# Changing a minibinder against restriction endonuclease subunit S

Our target is restriction endonuclease subunit S from Enterococcus.

Target sequence: MMNSDFMDTLLDGVEVEWVPLNKVVKTVTAPTKVKKEIYREKGKIPIIDQGITFIAGYTDEDLEPVNEDDYIVFGDHSEHIKYVDFAFIQGADGLKILKSKFANTKYVYYAFVNFYQKELNYKRHWSSAKETLIPIPCPDNPEKSVLLQSFK

Starting binder sequence: MTKQEKFLEIAKYFKENPEAYKRLAKAMYGVDPSDPTLSQIVDLAIIMLNKGKTVEDVEKMAKEAE

Modelled complex:
């Protein structure tokens, strides 16, 4: 377990605050959810679900998507973490669609991937994952990352 | 060593060696930055950690990028 006292002991010359993920992001509710029967190999709108495959399928159905923006998508049962920067349809229950309130969302995605400890059991994992500590150099004043904005 | 400790070692290396940061940022991403801010340091540090790099790996990479 990481806490601020431990980090203060090791942090010489680098000032970051370790902030729980749920204080860094907000949850976005998908307007539409679809089941696998809808998935096609091609279509105008990609579908994101809890599976390991980044894009689970596509649809041409006239459905309201999650709008184009930068998101972190966490599978509540699968514990997979995806970075999605396009409009999409949610393909399953149990997705947590997250958007950063402060730091660059892509930075938060990489930090979450690195510091989240997967539980690897059958349950809903967001209650633990939301407490993952994220290193924020300016927790009260979000900064944009030029490097992360220009590359993956 | 924990991932948090590895992250901080890399971040500290870049803070103490801004020319190493600049060489790597230029070599990897084609940017030509001035002295890095803390936000830029932690950005590159989290990327190196995601690539599985230790601070020793990063130092070697920075020397090779000269």
């Amino acid at each position: 377990m990481m806490n601020s006292d431990f980090m203060d002991t090791l942090l010489d010359g680098v000032e970051v605050e370790w902030v729980p993920l749920n204080k860094v992001v907000k949850t976005v509710t998908a307007p539409t959810k679809v089941k696998k029967e809808i998935y096609r190999e091609k279509g105008k709108i990609p579908i994101i679900d809890q599976g390991i495959t980044f894009i689970a399928g596509y649809t041409d159905e006239d459905l309201e998507p999650v709008n184009e923006d930068d998101y972190i998508v966490f599978g509540d049962h699968s514990e997979h973490i995806k970075y999605v920067d396009f409009a999409f349809i949610q393909g399953a229950d149990g997705l947590k669609i997250l958007k950063s309130k402060f730091a660059n969302t892509k930075y938060v995605y990489y930090a979450f991937v690195n510091f989240y400890q997967k539980e690897l059991n059958y349950k809903r994992h967001w209650s633990s994952a939301k407490e993952t500590l994220i290193p924020i150099p300016c927790p009260d004043n979000p900064e944009k990352s030029v490097l992360l904005q220009s590359f993956k | 060593m924990t991932k948090q400790e590895k992250f901080l070692e890399i971040a500290k290396y870049f803070k103490e060696n801004p020319e190493a940061y600049k060489r790597l940022a230029k070599a990897m991403y084609g940017v030509d930055p001035s002295d890095p801010t803390l936000s830029q340091i932690v950005d590159l540090a989290i990327i190196m950690l995601n690539k599985g790099k230790t601070v020793e790996d990063v130092e070697k990479m920075a020397k090779e990028a000269e």

Every structure and outcome here is computed rather than measured, with binding judged by a model's score for the interface.

## 1. p.Glu5Val/p.Ile46Tyr

We begin with p.Glu5Val/p.Ile46Tyr, a far poorer predicted binder than the starting design, which remains our baseline. The binder's Glu5, in helix 1, lies against target Phe6 and Leu10, while its Ile46, in helix 3, nestles among target Tyr107, Tyr110, Ala111 and Phe115. The variant cannot be placed reliably. Tyrosine may be too large for that pocket, although either change could be responsible.

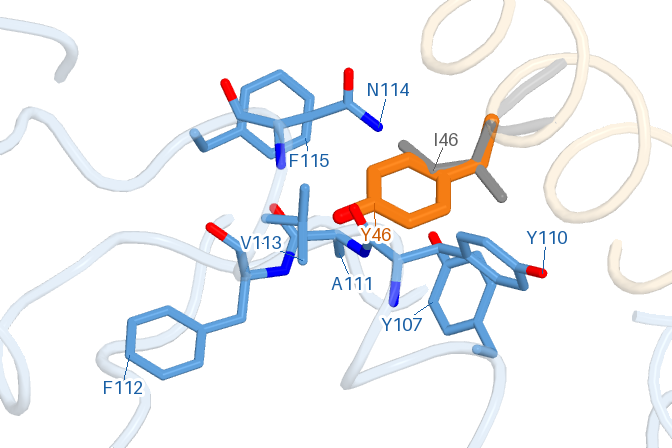
Here p.Ile46Tyr is laid onto the baseline pose near target Tyr107, Tyr110 and Phe115, with the old side chain gray, the new one orange and target residues blue. Only one of the repeated predictions is pictured each time, with dashes for its possible hydrogen bonds; the text counts only contacts that most of the models share.

## 2. p.Lys3Ile/p.Tyr21Ile

Next comes p.Lys3Ile/p.Tyr21Ile, which is greatly inferior by the score. In binder helix 1, Ile3 meets target Phe115 just as lysine does. In helix 2, Ile21 gives up tyrosine's glancing touch on target Leu147. New contacts even appear elsewhere, so the contacts do not explain so large a drop.

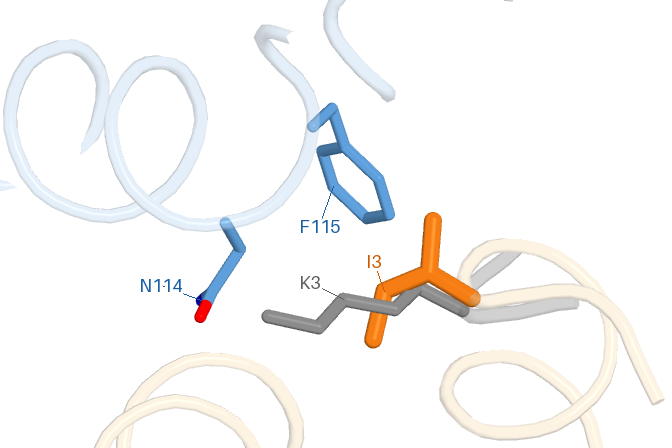
We see p.Lys3Ile beside target Asn114 and Phe115.

## 3. p.Tyr29Phe/p.Leu49Trp

With p.Tyr29Phe/p.Leu49Trp, we get a much poorer predicted binder. In the baseline, Tyr29 of helix 2 rests on target Phe151, and Leu49 of helix 3 on target Asn114 and Phe115. The variant has no dependable pose. Adding tryptophan's bulk seems more disruptive than removing a hydroxyl, but that is an inference.

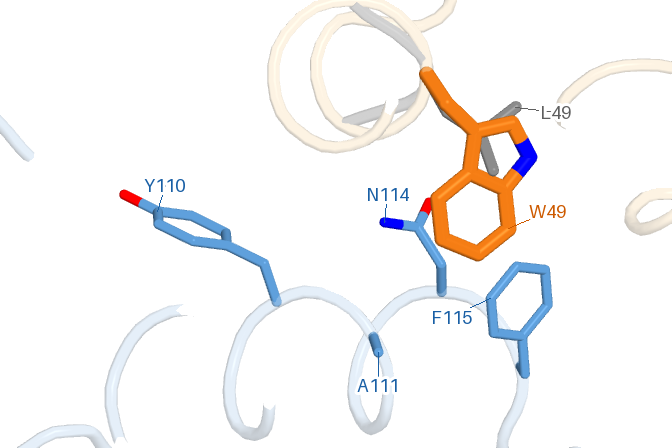
The baseline pose carries p.Leu49Trp beside target Tyr110, Asn114 and Phe115.

## 4. p.Lys12Leu/p.Leu49Ala

The pair p.Lys12Leu/p.Leu49Ala is far inferior by the score. The binder's Lys12, in helix 1, only grazes target Asp12 and Val14, and leucine removes its positive charge. Alanine at binder position 49 shortens the side chain that reaches target Asn114 and Phe115. With no trustworthy placement, we cannot tell which loss matters.

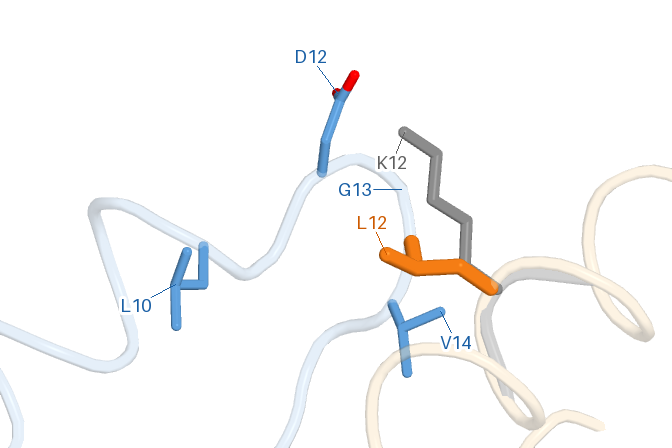
Here p.Lys12Leu is overlaid on the baseline pose near target Asp12 and Val14.

## 5. p.Gln4Ser/p.Leu8Ile

Within helix 1, p.Gln4Ser/p.Leu8Ile makes a far poorer predicted binder. The baseline's Gln4 touches target Met2, Trp18 and Phe115, and its Leu8 touches target Met7, Leu11 and Trp18. The variant's position is uncertain. Serine has less reach and isoleucine branches closer to the backbone, so either might loosen this patch.

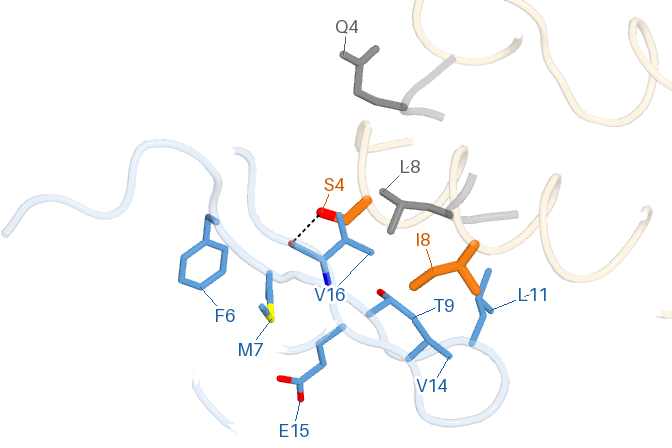
We see p.Gln4Ser/p.Leu8Ile with target Met7, Leu11 and Val14.

## 6. p.Lys12Ile/p.Ala25Pro

Now take p.Lys12Ile/p.Ala25Pro, which the score finds greatly inferior. No convincing complex emerges. Binder position 12 again loses its charge near target Asp12. The binder's Ala25 has no consistent target partner, but it sits in helix 2, where proline, lacking a backbone amide hydrogen, could disturb the fold.

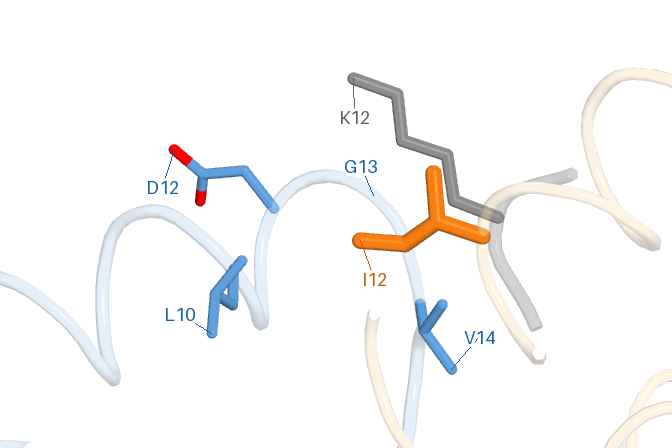
The change p.Lys12Ile appears with target Leu10, Asp12 and Val14.

## 7. p.Tyr29Ile/p.Val42Trp

Combining p.Tyr29Ile/p.Val42Trp gives a much poorer predicted binder. Its Ile29 still meets target Phe151. In helix 3, Trp42 keeps valine's partners, target Tyr107 and Pro137, and adds target Leu11, Val14 and Val16. However, binder Ala11 loses target Val14, and binder Lys15 stops leaning on target Gly13. Perhaps the large ring wins its contacts by crowding helix 1.

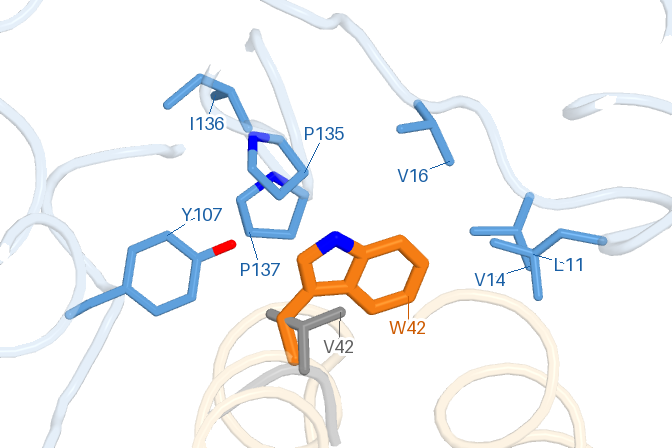
Target Val14, Val16, Tyr107 and Pro137 are drawn around p.Val42Trp.

## 8. p.Gln4Glu/p.Leu49Ser

For p.Gln4Glu/p.Leu49Ser, the score is essentially unchanged, and we keep the baseline. Binder Glu4 retains target Trp18 and Phe115 but loses Met2, while binder Ser49 merely brushes target Asn114. The binder's Lys3 gains a hydrogen bond to that asparagine's backbone. So Leu49 appears dispensable here, which cautions us against blaming alanine alone in variant 4.

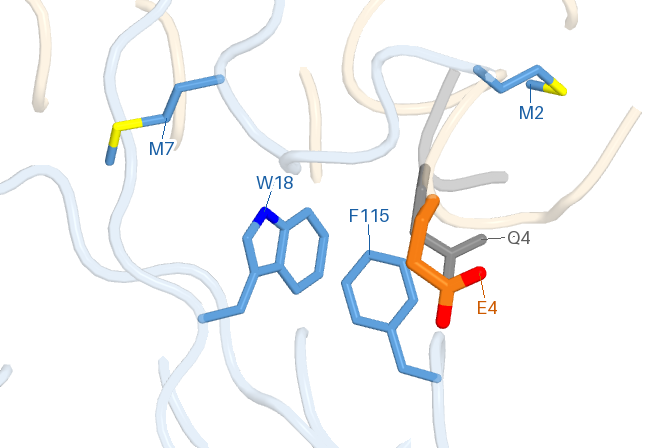
We see p.Gln4Glu with target Met2, Trp18 and Phe115.

## 9. p.Ala11Met/p.Tyr21Arg

The variant p.Ala11Met/p.Tyr21Arg is inferior by the score. In binder helix 1, Met11 keeps alanine's contact with target Val14 and extends to Val16. Binder Arg21 loses the faint contact with target Leu147. These small differences explain little, though both variants replacing Tyr21 fall behind, so its ring may support the binder's fold.

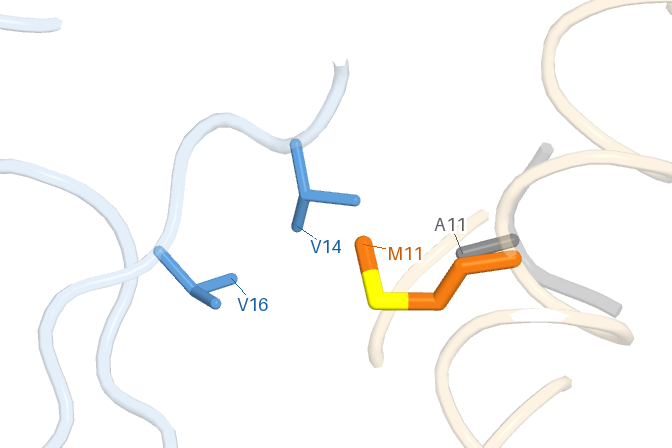
Here p.Ala11Met sits beside target Val14 and Val16.

## 10. p.Asp43His/p.Ile46Leu

In helix 3, p.Asp43His/p.Ile46Leu yields a better predicted binder, and both changes enter the baseline. Where binder Asp43 touches target Leu148, His43 meets target Tyr107 and Phe151, aromatic neighbors that plausibly suit a ring better than a carboxylate.

Binder Leu46 occupies isoleucine's pocket and adds a backbone hydrogen bond to target Asn114. Binder Lys3 and Asn50 also gain hydrogen bonds with that residue, while binder Leu8 loses target Trp18. The helix may be seating more comfortably, but we cannot credit either change alone.

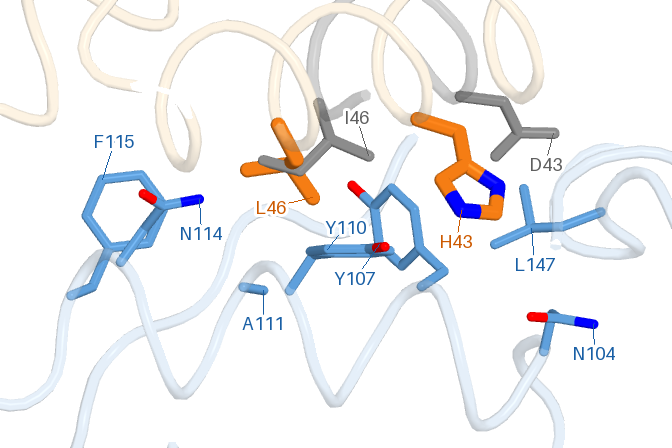
We see p.Asp43His/p.Ile46Leu with target Tyr107, Tyr110, Asn114 and Phe115.

## 11. p.Tyr29Val/p.Leu44Trp

Against this new baseline, p.Tyr29Val/p.Leu44Trp is inferior by the score. Binder positions 29, in helix 2, and 44, in helix 3, touch target Phe151 both before and after, and binder Ser39 gains target Leu148. One side chain shrinks as the other grows, but the contacts offer no clear cause.

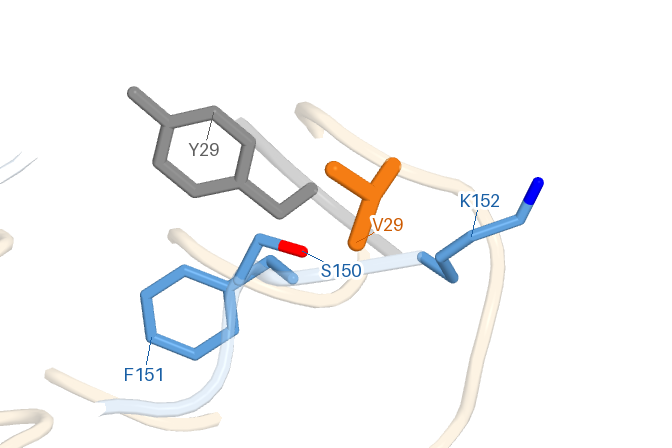
The change p.Tyr29Val appears beside target Ser150, Phe151 and Lys152.

## 12. p.Lys15Tyr/p.His43Leu

Introducing p.Lys15Tyr/p.His43Leu leaves us with a far poorer predicted binder. In the baseline, Lys15 of helix 1 hydrogen-bonds to the backbone of target Gly13, and binder His43 lies against target Tyr107 and Phe151. The variant finds no reliable seat. Losing either lysine's flexible donor or histidine's polar ring could account for that.

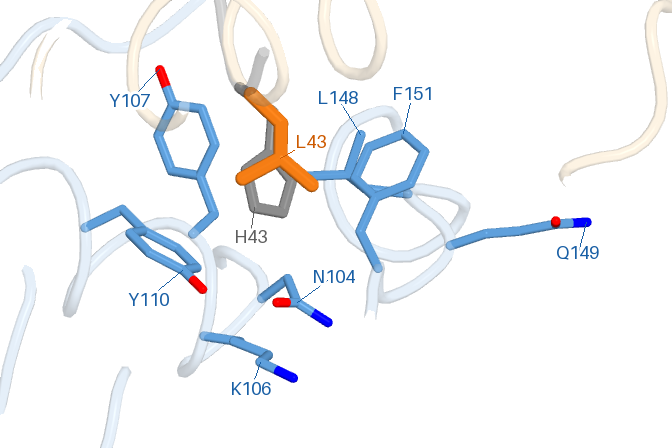
Target Lys106, Tyr107 and Phe151 are drawn with p.His43Leu.

## 13. p.Ala25Ser/p.Tyr29His

In helix 2, p.Ala25Ser/p.Tyr29His comes out about level by the score and is not carried forward. The baseline's Ala25 and Tyr29 both rest on target Phe151. In the variant, Ser25 just skims it and His29 has no lasting target contact. This edge of the interface apparently tolerates some polarity.

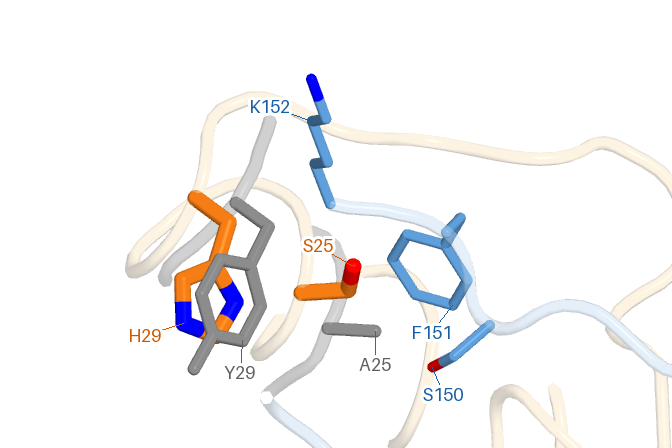
We see p.Ala25Ser/p.Tyr29His near target Ser150, Phe151 and Lys152.

## 14. p.Lys3Phe/p.Leu38Asn

Now p.Lys3Phe/p.Leu38Asn: by the score, it is far inferior. Binder Phe3 cannot supply lysine's hydrogen bond to the backbone of target Asn114. In helix 3, Asn38 puts a polar amide where leucine covers target Pro137. Either could be costly, but we have no credible pose to inspect.

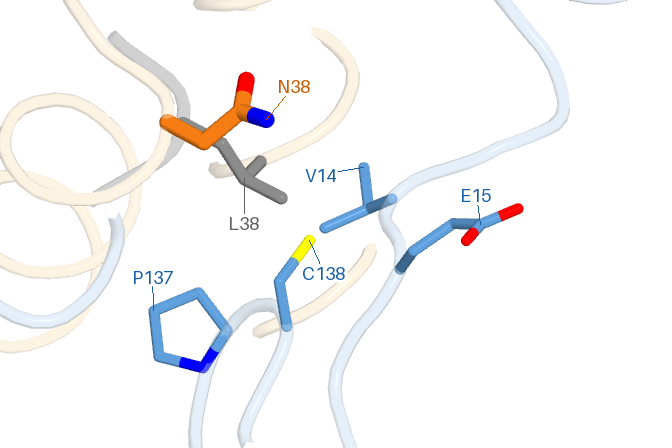
Here p.Leu38Asn is placed on the baseline pose near target Val14, Glu15 and Pro137.

## 15. p.Tyr29Phe/p.Asn50Lys

The pair p.Tyr29Phe/p.Asn50Lys is superior by the score and becomes the baseline. Binder Phe29 holds target Phe151 without a hydroxyl. In helix 3, Lys50 preserves the contact with target Tyr110 and the backbone hydrogen bond to target Asn114, and also reaches target Val113. Binder His43 picks up target Ser150.

Lysine's long hydrocarbon stem may provide useful packing, though the changes are not separated. Since Phe29 is acceptable here, Trp49 looks the likelier problem in variant 3.

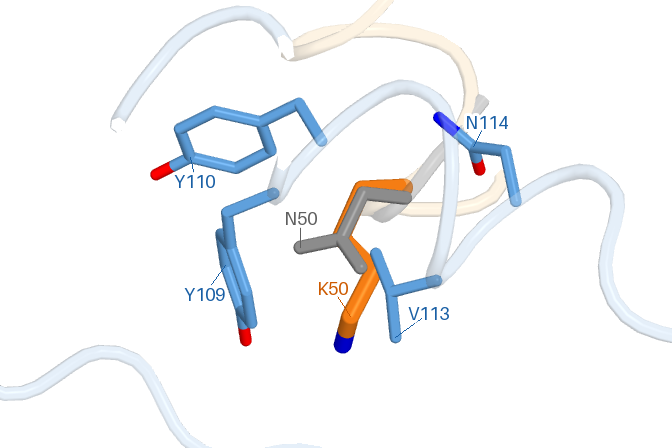
We see p.Asn50Lys with target Tyr110, Val113 and Asn114.

## 16. p.Gln4Arg/p.Ala25Met

With p.Gln4Arg/p.Ala25Met, we have a comparable predicted binder, so the baseline stands. Binder Arg4 lies against target Trp18 and Phe115, as glutamine does. Binder Met25 engages target Phe151 more fully than alanine, but binder Tyr21 loses that same ring, and binder Leu46 loses target Phe115. The gains and losses may cancel.

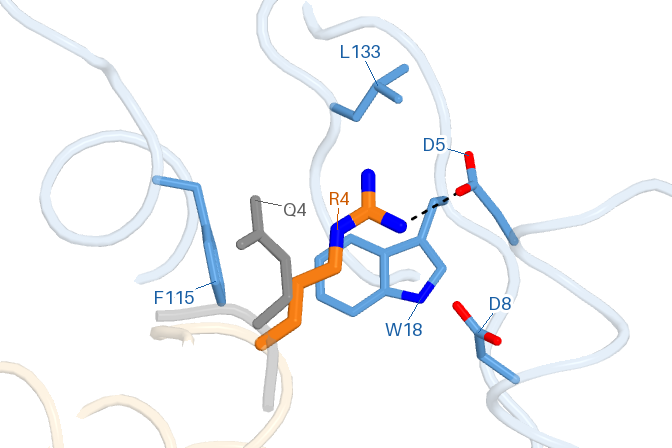
Here p.Gln4Arg appears with target Asp5, Asp8, Trp18 and Phe115.

## 17. p.Gln4Arg/p.Val42Leu

The combination p.Gln4Arg/p.Val42Leu is a better predicted binder, and we carry both changes forward. Binder Leu42 keeps target Tyr107 and Pro137 and adds Val16. Binder Arg4 leaves target Phe115 but stays on Trp18, now forming a salt bridge with target Asp8 and hydrogen bonds to the backbone of target Ser4 and Asp5. Helix 1 also trades packing on target Gly13 and Val14 for target Asp8, Leu10 and Leu11.

Because Arg4 comes with no gain in variant 16, Leu42 probably matters, perhaps together with it. Leucine may offer extra reach without tryptophan's crowding.

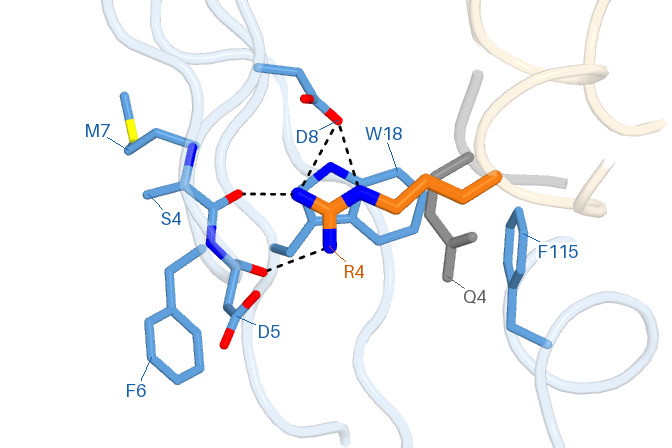
Target Ser4, Asp5, Asp8 and Trp18 are drawn around p.Gln4Arg.

## 18. p.Phe7Arg/p.Ala25Asp

The variant p.Phe7Arg/p.Ala25Asp is greatly inferior by the score. The baseline's Phe7, in helix 1, sits among target Trp18, Phe115 and Pro135, while its Ala25 hardly reaches target Phe151. The variant's placement is unresolved. Both changes bring charge toward nonpolar surfaces, where shedding water is probably expensive.

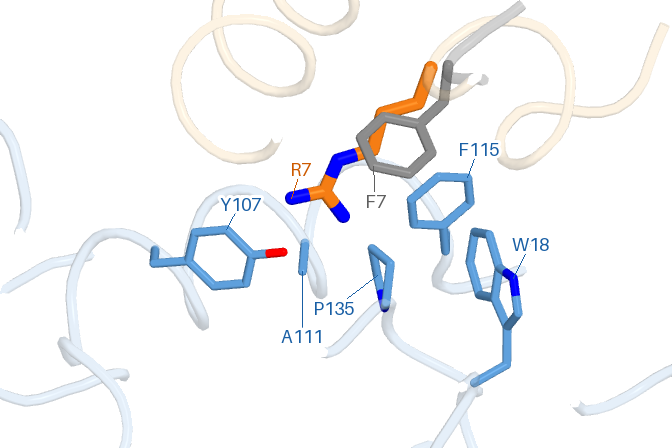
The baseline pose carries p.Phe7Arg near target Trp18, Phe115 and Pro135.

## What this target wants

Our best design is variant 17, a far better predicted binder than the start, with a confidently modelled interface. It carries p.Gln4Arg/p.Tyr29Phe/p.Val42Leu/p.Asp43His/p.Ile46Leu/p.Asn50Lys.

Final binder sequence: MTKREKFLEIAKYFKENPEAYKRLAKAMFGVDPSDPTLSQILHLALIMLKKGKTVEDVEKMAKEAE

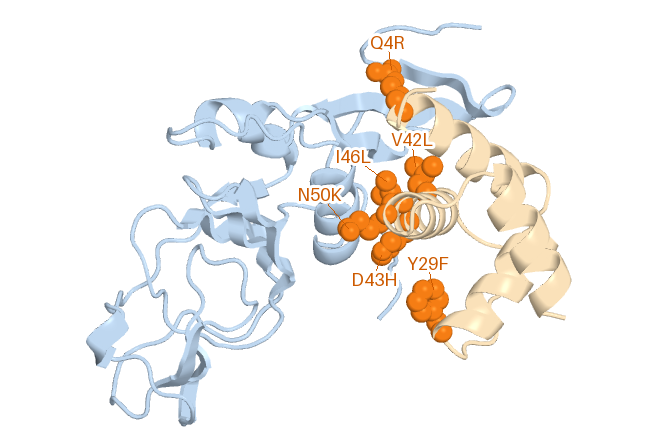
The whole final complex shows the target in pale blue and the binder in pale orange, with side chains that differ from the start as orange spheres.

The predictions favor an interface carried by binder helices 1 and 3. On helix 3, they favor medium-sized hydrophobic side chains: Leu38 and Leu42 around target Pro137, and Leu46 among target Tyr107, Tyr110, Ala111 and Phe115. Alongside these, the binder's His43 offers a polar ring to target Tyr107 and Phe151, and its Lys50 offers a long stem to target Tyr110 and Val113.

On helix 1, the favored design keeps aromatic Phe7 against target Trp18 and Phe115, with Lys3 donating a hydrogen bond to target Asn114 and Arg4 pairing with target Asp8. Binder positions 25, 29 and 49 accept some polar replacements.

Since every variant pairs two changes, our cautions are inferences. The predictions favor keeping the binder's Lys12, Lys15 and Tyr21, and avoiding large aromatics at its positions 42, 46 and 49, proline within helix 2, and charged or polar replacements for its Phe7 and Leu38.